# Reshaping a helical minibinder against an anti-sigma factor antagonist

The starting design was a 63-residue minibinder that laid two helices against an anti-sigma factor antagonist from Planctomycetota.

Target sequence: MKIESQKYNDVMVLRLQGDFTGETLKSLEDETSNAFAAKVSGIVLDMNKVVFMDSQALEYMVDLTEQCRENTRQLKLAGLDETCTKILELTGLLPQFDTYTELTEAVKSFA

Starting binder: MSRLRRLRRRARRYSKLIFGLEQQYARLARNGESPEEMAIVDKLLDDFEENFREALRAIRREQ

The binder's first helix offered arginines to the target's acidic Glu59, Asp63 and Glu66, and leucines to its Thr91 and Leu93. The second helix reached from the target's Ser55 and Gln56 to its Lys86, Ile87 and Leu90.

Every structure and outcome here came from computer prediction, and none was measured. Each step made replacements in the current lead, the best binder up to that point.

## Step 1: Positions 37 and 44

The binder took aspartate in place of Glu37, which paired with the target's Lys86, and methionine in place of Leu44, which touched target Ile87. The model expected essentially unaltered binding, so the starting design remained the lead.

Asp37 kept the salt bridge, while Met44 traded Ile87 for the target's Ser55, Leu58 and Thr91. Preserving charge and hydrophobic character was apparently enough.

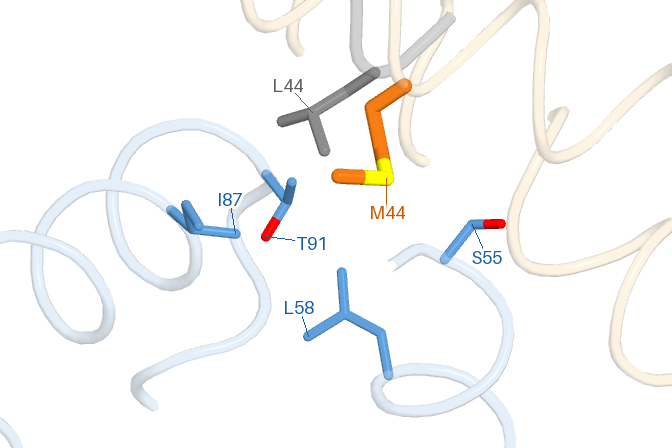
Methionine in place of Leu44, with the old side chain gray, the new one orange, and target Ser55, Leu58, Ile87 and Thr91 blue. Only one of the repeated predictions is pictured each time, with dashes for its possible hydrogen bonds; only those that persist from model to model count as bonds in the text.

## Step 2: Positions 14, 17, 21 and 48

This step put phenylalanine in place of Tyr14, proline in place of Leu17, tyrosine in place of Leu21 and leucine in place of Phe48. The originals covered the target's Ser55, Leu58, Glu59, Thr91 and Leu93. The binder was now predicted to bind far less readily, and was dropped.

The model could not place it reliably. Helix-breaking proline was a natural suspect, though the replacements could not be judged separately.

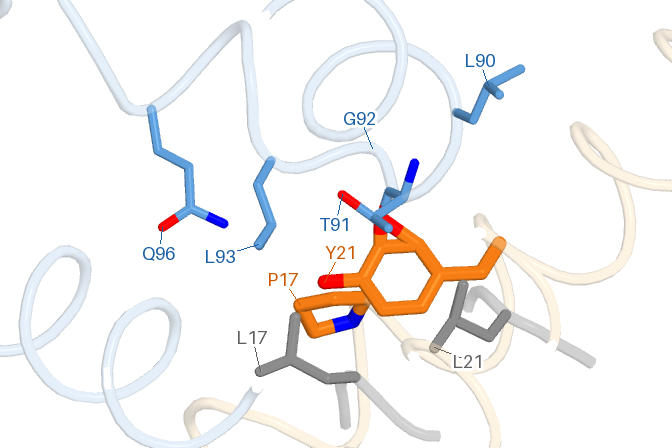
Tyrosine in place of Leu21 and proline in place of Leu17, with target Leu90, Thr91 and Leu93.

## Step 3: Positions 10 and 24

Methionine went in place of Arg10, a salt-bridge partner of target Glu59, and aspartate in place of Gln24, which hydrogen-bonded to the backbone of target Leu90. Introducing them sharply lowered predicted binding, and the lead stood.

Met10 still touched Glu59, without a charge, while Asp24 only grazed the target's Glu89, Leu90 and Thr91. Aspartate is short and normally cannot donate a hydrogen bond, which may have contributed.

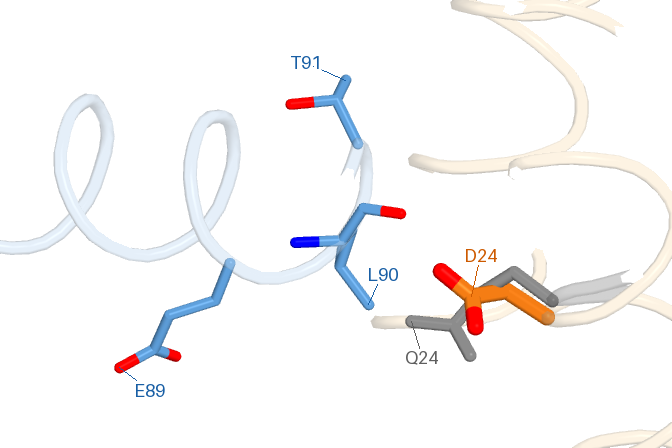
Aspartate in place of Gln24, with target Glu89, Leu90 and Thr91.

## Step 4: Positions 10, 14, 40 and 44

The binder received lysine in place of Arg10, histidine in place of Tyr14, tryptophan in place of Ile40 and glutamine in place of Leu44. The first pair had met target Glu59, and the second the target's Leu90 and Ile87. Modelled binding dropped steeply, so none was kept.

No dependable arrangement emerged. A bulky ring and a polar amide may have suited that hydrophobic patch poorly.

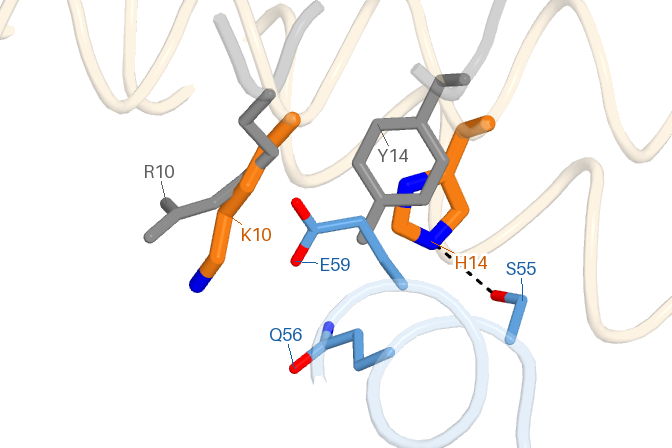
Histidine in place of Tyr14 and lysine in place of Arg10, with target Ser55, Gln56 and Glu59.

## Step 5: Positions 10, 13, 17 and 47

Next came leucine in place of Arg10, tyrosine in place of Arg13, lysine in place of Leu17 and proline in place of Asp47. The arginines had engaged the target's acidic patch, Leu17 its Leu93, and Asp47 its Ser55. Relative to the current lead, this made a much poorer predicted binder, which was discarded.

Its position on the target was uncertain. Lost salt bridges, a charge at a hydrophobic site and a helical proline were all plausible causes.

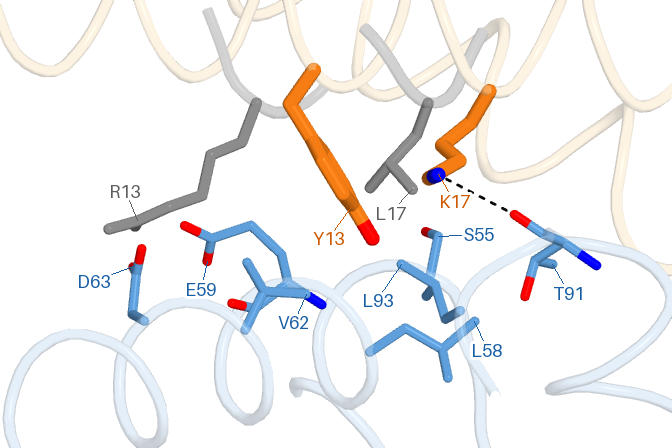
Tyrosine in place of Arg13 and lysine in place of Leu17, with target Glu59, Asp63 and Leu93.

## Step 6: Positions 41 and 48

Phenylalanine went in place of Val41, which rested against target Leu90, and tyrosine in place of Phe48, which lay against the target's Ser55 and Leu58. The model expected greatly diminished binding, leaving the lead unchanged.

Phe41 also reached target Lys86, and Tyr48 hydrogen-bonded to target Glu59, but the binder's Arg10 lost its hold on that glutamate. The added bulk may have disturbed the fit.

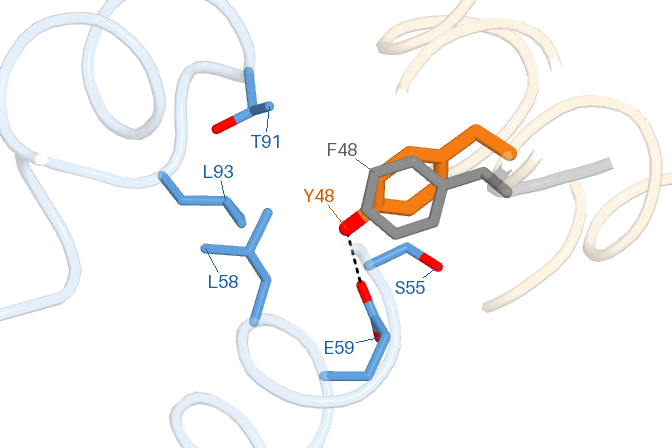
Tyrosine in place of Phe48, with target Ser55, Leu58 and Glu59.

## Step 7: Positions 13 and 48

Tyrosine in place of Phe48 returned, alongside glutamine in place of Arg13, which formed salt bridges with the target's Glu59, Asp63 and Glu66. The binder was predicted to bind much less readily and was set aside.

Gln13 made no lasting contact, and Tyr48 retained only target Ser55. Losing the charge probably hurt, although the tyrosine had now appeared in both this setback and the previous one.

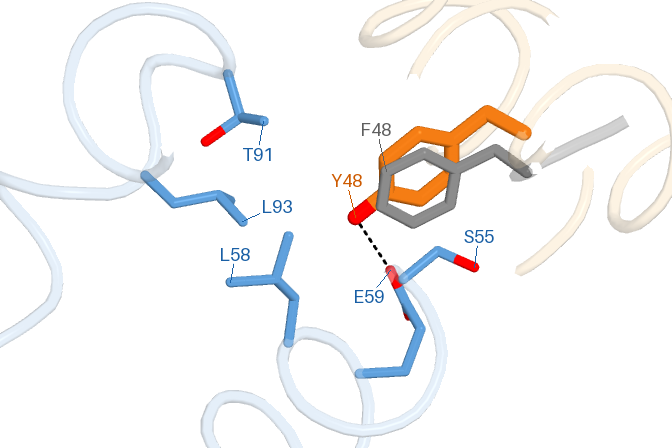
Tyrosine in place of Phe48, with target Ser55, Leu58 and Leu93.

## Step 8: Positions 17 and 48

The binder took methionine in place of Leu17, which touched target Leu93, and leucine in place of Phe48, beside the target's Ser55 and Leu58. Introducing them raised predicted binding, and this became the current lead.

Met17 settled against the target's Leu58 and Glu59, while Leu48 kept only Ser55. Flexible methionine may have used room vacated by the ring, though neither replacement was tried alone.

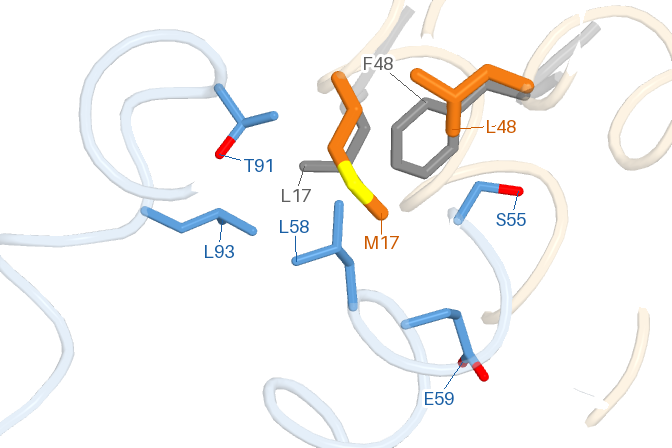
Methionine in place of Leu17 and leucine in place of Phe48, with target Ser55, Leu58 and Glu59.

## Step 9: Positions 10 and 44

Asparagine went in place of Arg10, the partner of target Glu59, and isoleucine in place of Leu44, next to target Ile87. Predicted binding fell a long way, and both were rejected.

The model found no convincing placement, so contacts offered no explanation. Asparagine lacks arginine's reach and charge, and isoleucine branches closer to the backbone than leucine or methionine; either could have mattered.

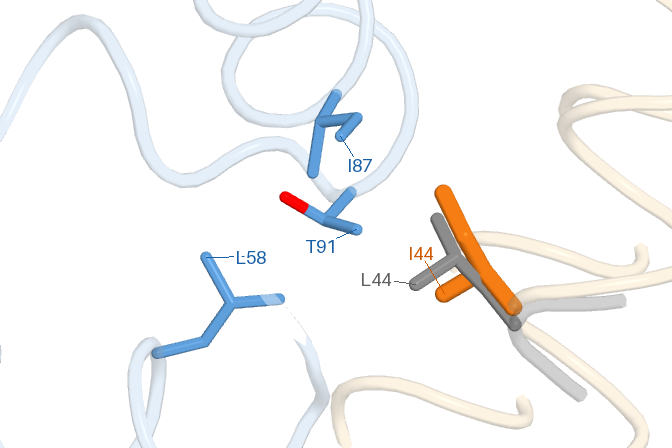
Isoleucine in place of Leu44, with target Leu58, Ile87 and Thr91.

## Step 10: Positions 14 and 51

This step tried isoleucine in place of Tyr14, which lay across the target's Ser55 and Glu59, and glutamine in place of Asn51, which hydrogen-bonded to its Ser55 and Gln56. The result was a far poorer predicted binder than the current lead, which stayed.

Ile14 touched only Glu59, and Gln51 brushed against Gln56 without hydrogen bonding. The binder's Arg9 also lost its salt bridge to target Asp63. Both the flat ring and the shorter amide may have fitted better.

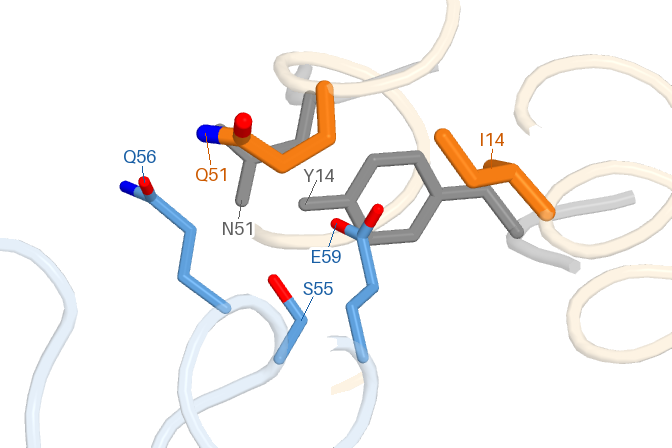
Glutamine in place of Asn51 and isoleucine in place of Tyr14, with target Ser55, Gln56 and Glu59.

## Step 11: Positions 10 and 20

Lysine went in place of Arg10, still paired with target Glu59, and serine in place of Gly20, which had no persistent target contact. The model expected improved binding, making this the new lead.

Ser20 hydrogen-bonded to the backbone of the target's Leu90 and Gly92 and touched its Thr91, while the binder's Met17 added Thr91 and Leu93. Lys10 stayed against Glu59 without a salt bridge. Serine looked the likelier contributor, since a small hydroxyl suits exposed backbone at a helix end.

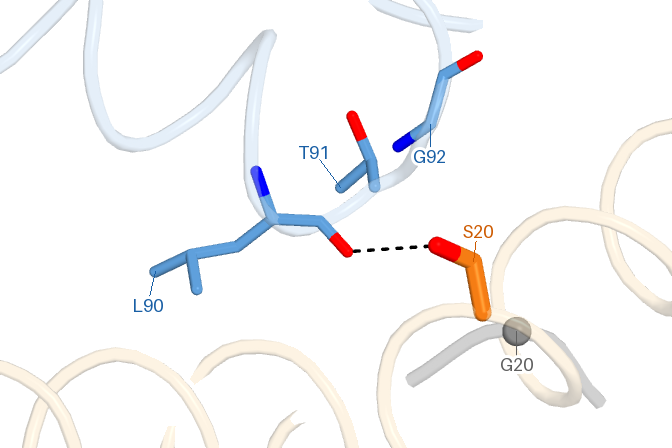
Serine in place of Gly20, with target Leu90, Thr91 and Gly92.

## Step 12: Positions 14 and 36

The binder received phenylalanine in place of Tyr14, against the target's Ser55 and Glu59, and alanine in place of Glu36, which was not engaging the target. It was predicted to bind about as before, and the lead was retained.

Phe14 preserved the contacts and Ala36 added none, suggesting that the hydroxyl at position 14 was dispensable.

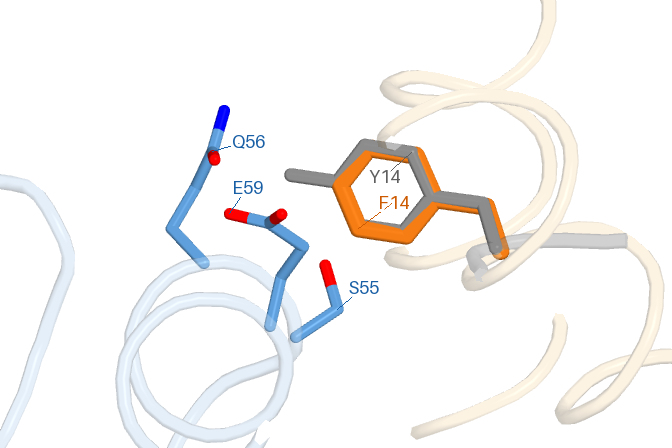
Phenylalanine in place of Tyr14, with target Ser55, Gln56 and Glu59.

## Step 13: Positions 10 and 13

Asparagine went in place of Lys10, beside target Glu59, and methionine in place of Arg13, at the heart of the salt-bridge network. Introducing them lowered predicted binding severely, so neither was carried forward.

Asn10 hydrogen-bonded to Glu59, and Met13 still touched the target's Glu59 and Val62, but the salt bridges vanished. Neutral side chains seemed poor substitutes opposite so much negative charge.

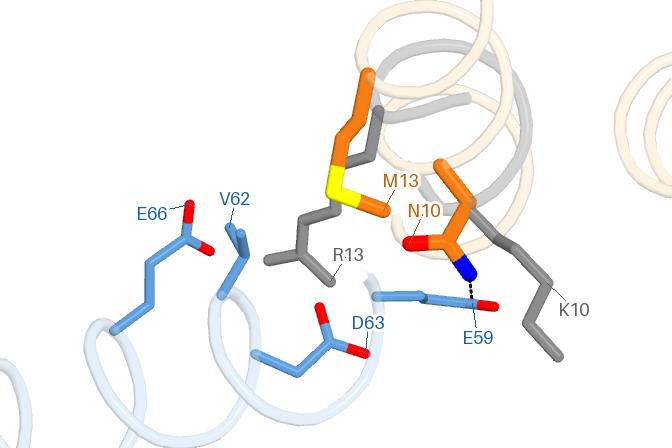
Methionine in place of Arg13 and asparagine in place of Lys10, with target Glu59, Val62, Asp63 and Glu66.

## Step 14: Positions 17 and 47

Histidine went in place of Met17, which spanned the target's Leu58, Glu59, Thr91 and Leu93, and leucine in place of Asp47, which hydrogen-bonded to target Ser55. Modelled binding plunged, and the lead held.

No trustworthy complex was predicted. A polar ring among leucines, or a side chain unable to hydrogen-bond to Ser55, could have been responsible.

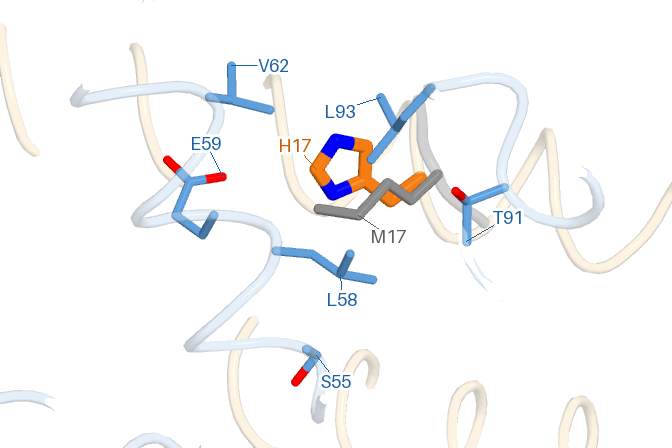
Histidine in place of Met17, with target Leu58, Glu59, Thr91 and Leu93.

## Step 15: Positions 5, 43, 48 and 54

The binder took glutamate in place of Arg5, leucine in place of Lys43, alanine in place of Leu48 and arginine in place of Glu54. Only Leu48 had been in regular contact with the target, at Ser55. This made a better predicted binder than the current lead, and succeeded it.

Leu43 reached target Phe52. Ala48 and Arg54 only skimmed the target, and Glu5 stayed clear. The binder's Met17 moved from target Thr91 to Ser55, and its Arg9 paired with target Glu70. The new hydrophobic contact plausibly helped, but the credit could not be divided.

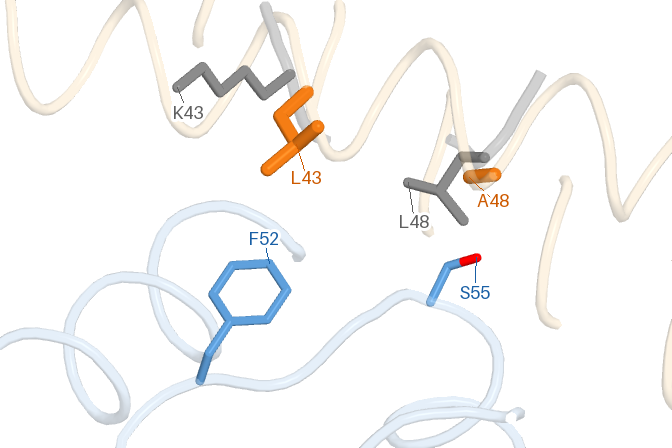
Alanine in place of Leu48 and leucine in place of Lys43, with target Phe52 and Ser55.

## Step 16: Positions 9, 10, 15 and 51

Here came glutamine in place of Arg9, arginine in place of Lys10, alanine in place of Ser15 and serine in place of Asn51. Ser15 had been uninvolved, while the others met the target's Glu70, Glu59, and Ser55 and Gln56, respectively. The model expected roughly unaltered binding, so the lead remained.

Gln9 hydrogen-bonded to target Glu66, Arg10 restored the Glu59 salt bridge, and Ser51 kept a hydrogen bond to Ser55. Gains and losses may have balanced.

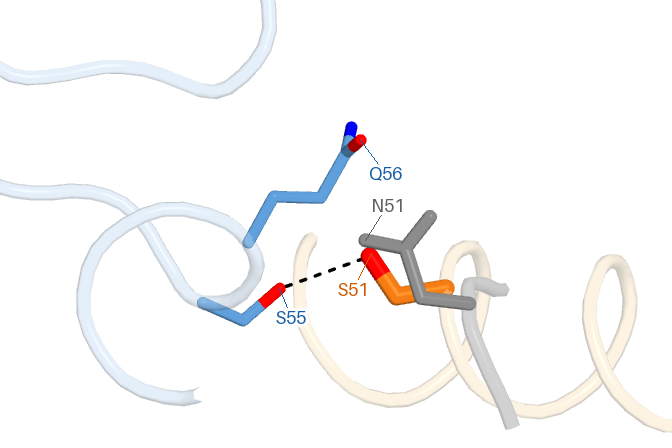
Serine in place of Asn51, with target Ser55 and Gln56.

## Step 17: Positions 37 and 43

Tyrosine went in place of Glu37, the salt-bridge partner of target Lys86, and phenylalanine in place of Leu43, against target Phe52. The binder was predicted to bind much as before, and did not displace the lead.

Tyr37 leaned on Lys86 without a salt bridge, while Phe43 touched the target's Phe52 and Asp54. The charge pair seemed optional, unless the larger rings compensated.

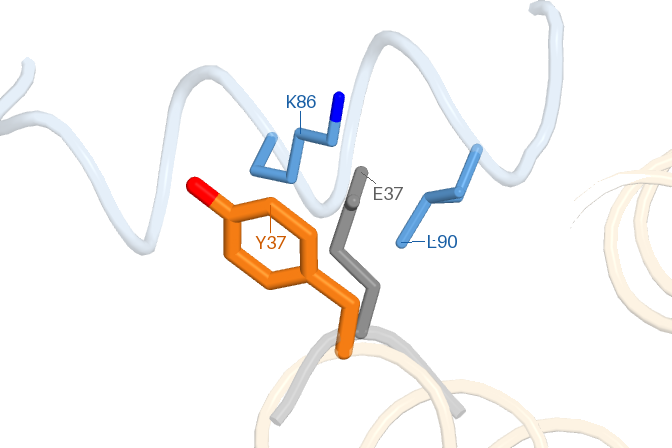
Tyrosine in place of Glu37, with target Lys86 and Leu90.

## What this target wants

The best design came from step 15 and included the replacements from steps 8 and 11. It had a confidently modelled interface and far better predicted binding than the start.

Final binder: MSRLERLRRKARRYSKMIFSLEQQYARLARNGESPEEMAIVDLLLDDAEENFRRALRAIRREQ

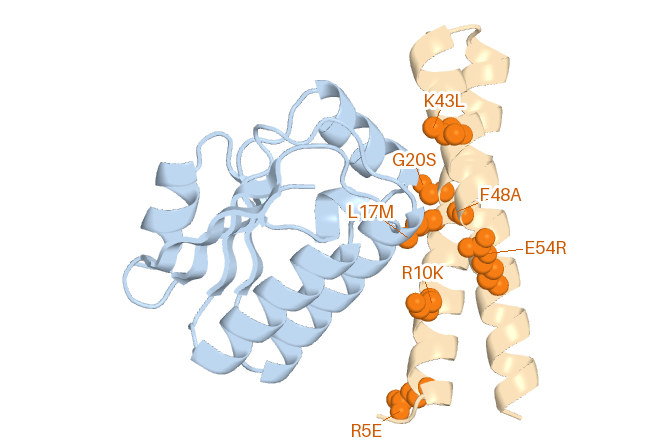
The final complex, with the target pale blue, the binder pale orange and side chains differing from the start as orange spheres.

The predictions favored arginine at binder position 13, facing the target's Glu59, Asp63 and Glu66, with lysine or arginine at 10 and an aromatic ring at 14. Every design lacking Arg13 fared much worse, though always with other replacements present.

They also favored a hydrophobic center: methionine at binder position 17 against the target's Leu58 and Leu93, leucine or methionine at 44, and Leu21, Ile40 and Val41 around target Leu90. Leucine or phenylalanine at 43 suited target Phe52, while alanine sufficed at 48.

Polar binder residues framed that center, with Ser20 and Gln24 near target Leu90, and Asp47 and asparagine or serine at 51 hydrogen-bonding to target Ser55.

With the caveat that replacements came in groups, the predictions argued against helical prolines, neutral residues at 10 and 13, polar residues at 17 and 44, isoleucine at 44, large rings at 40 and 41, and tyrosine at 48.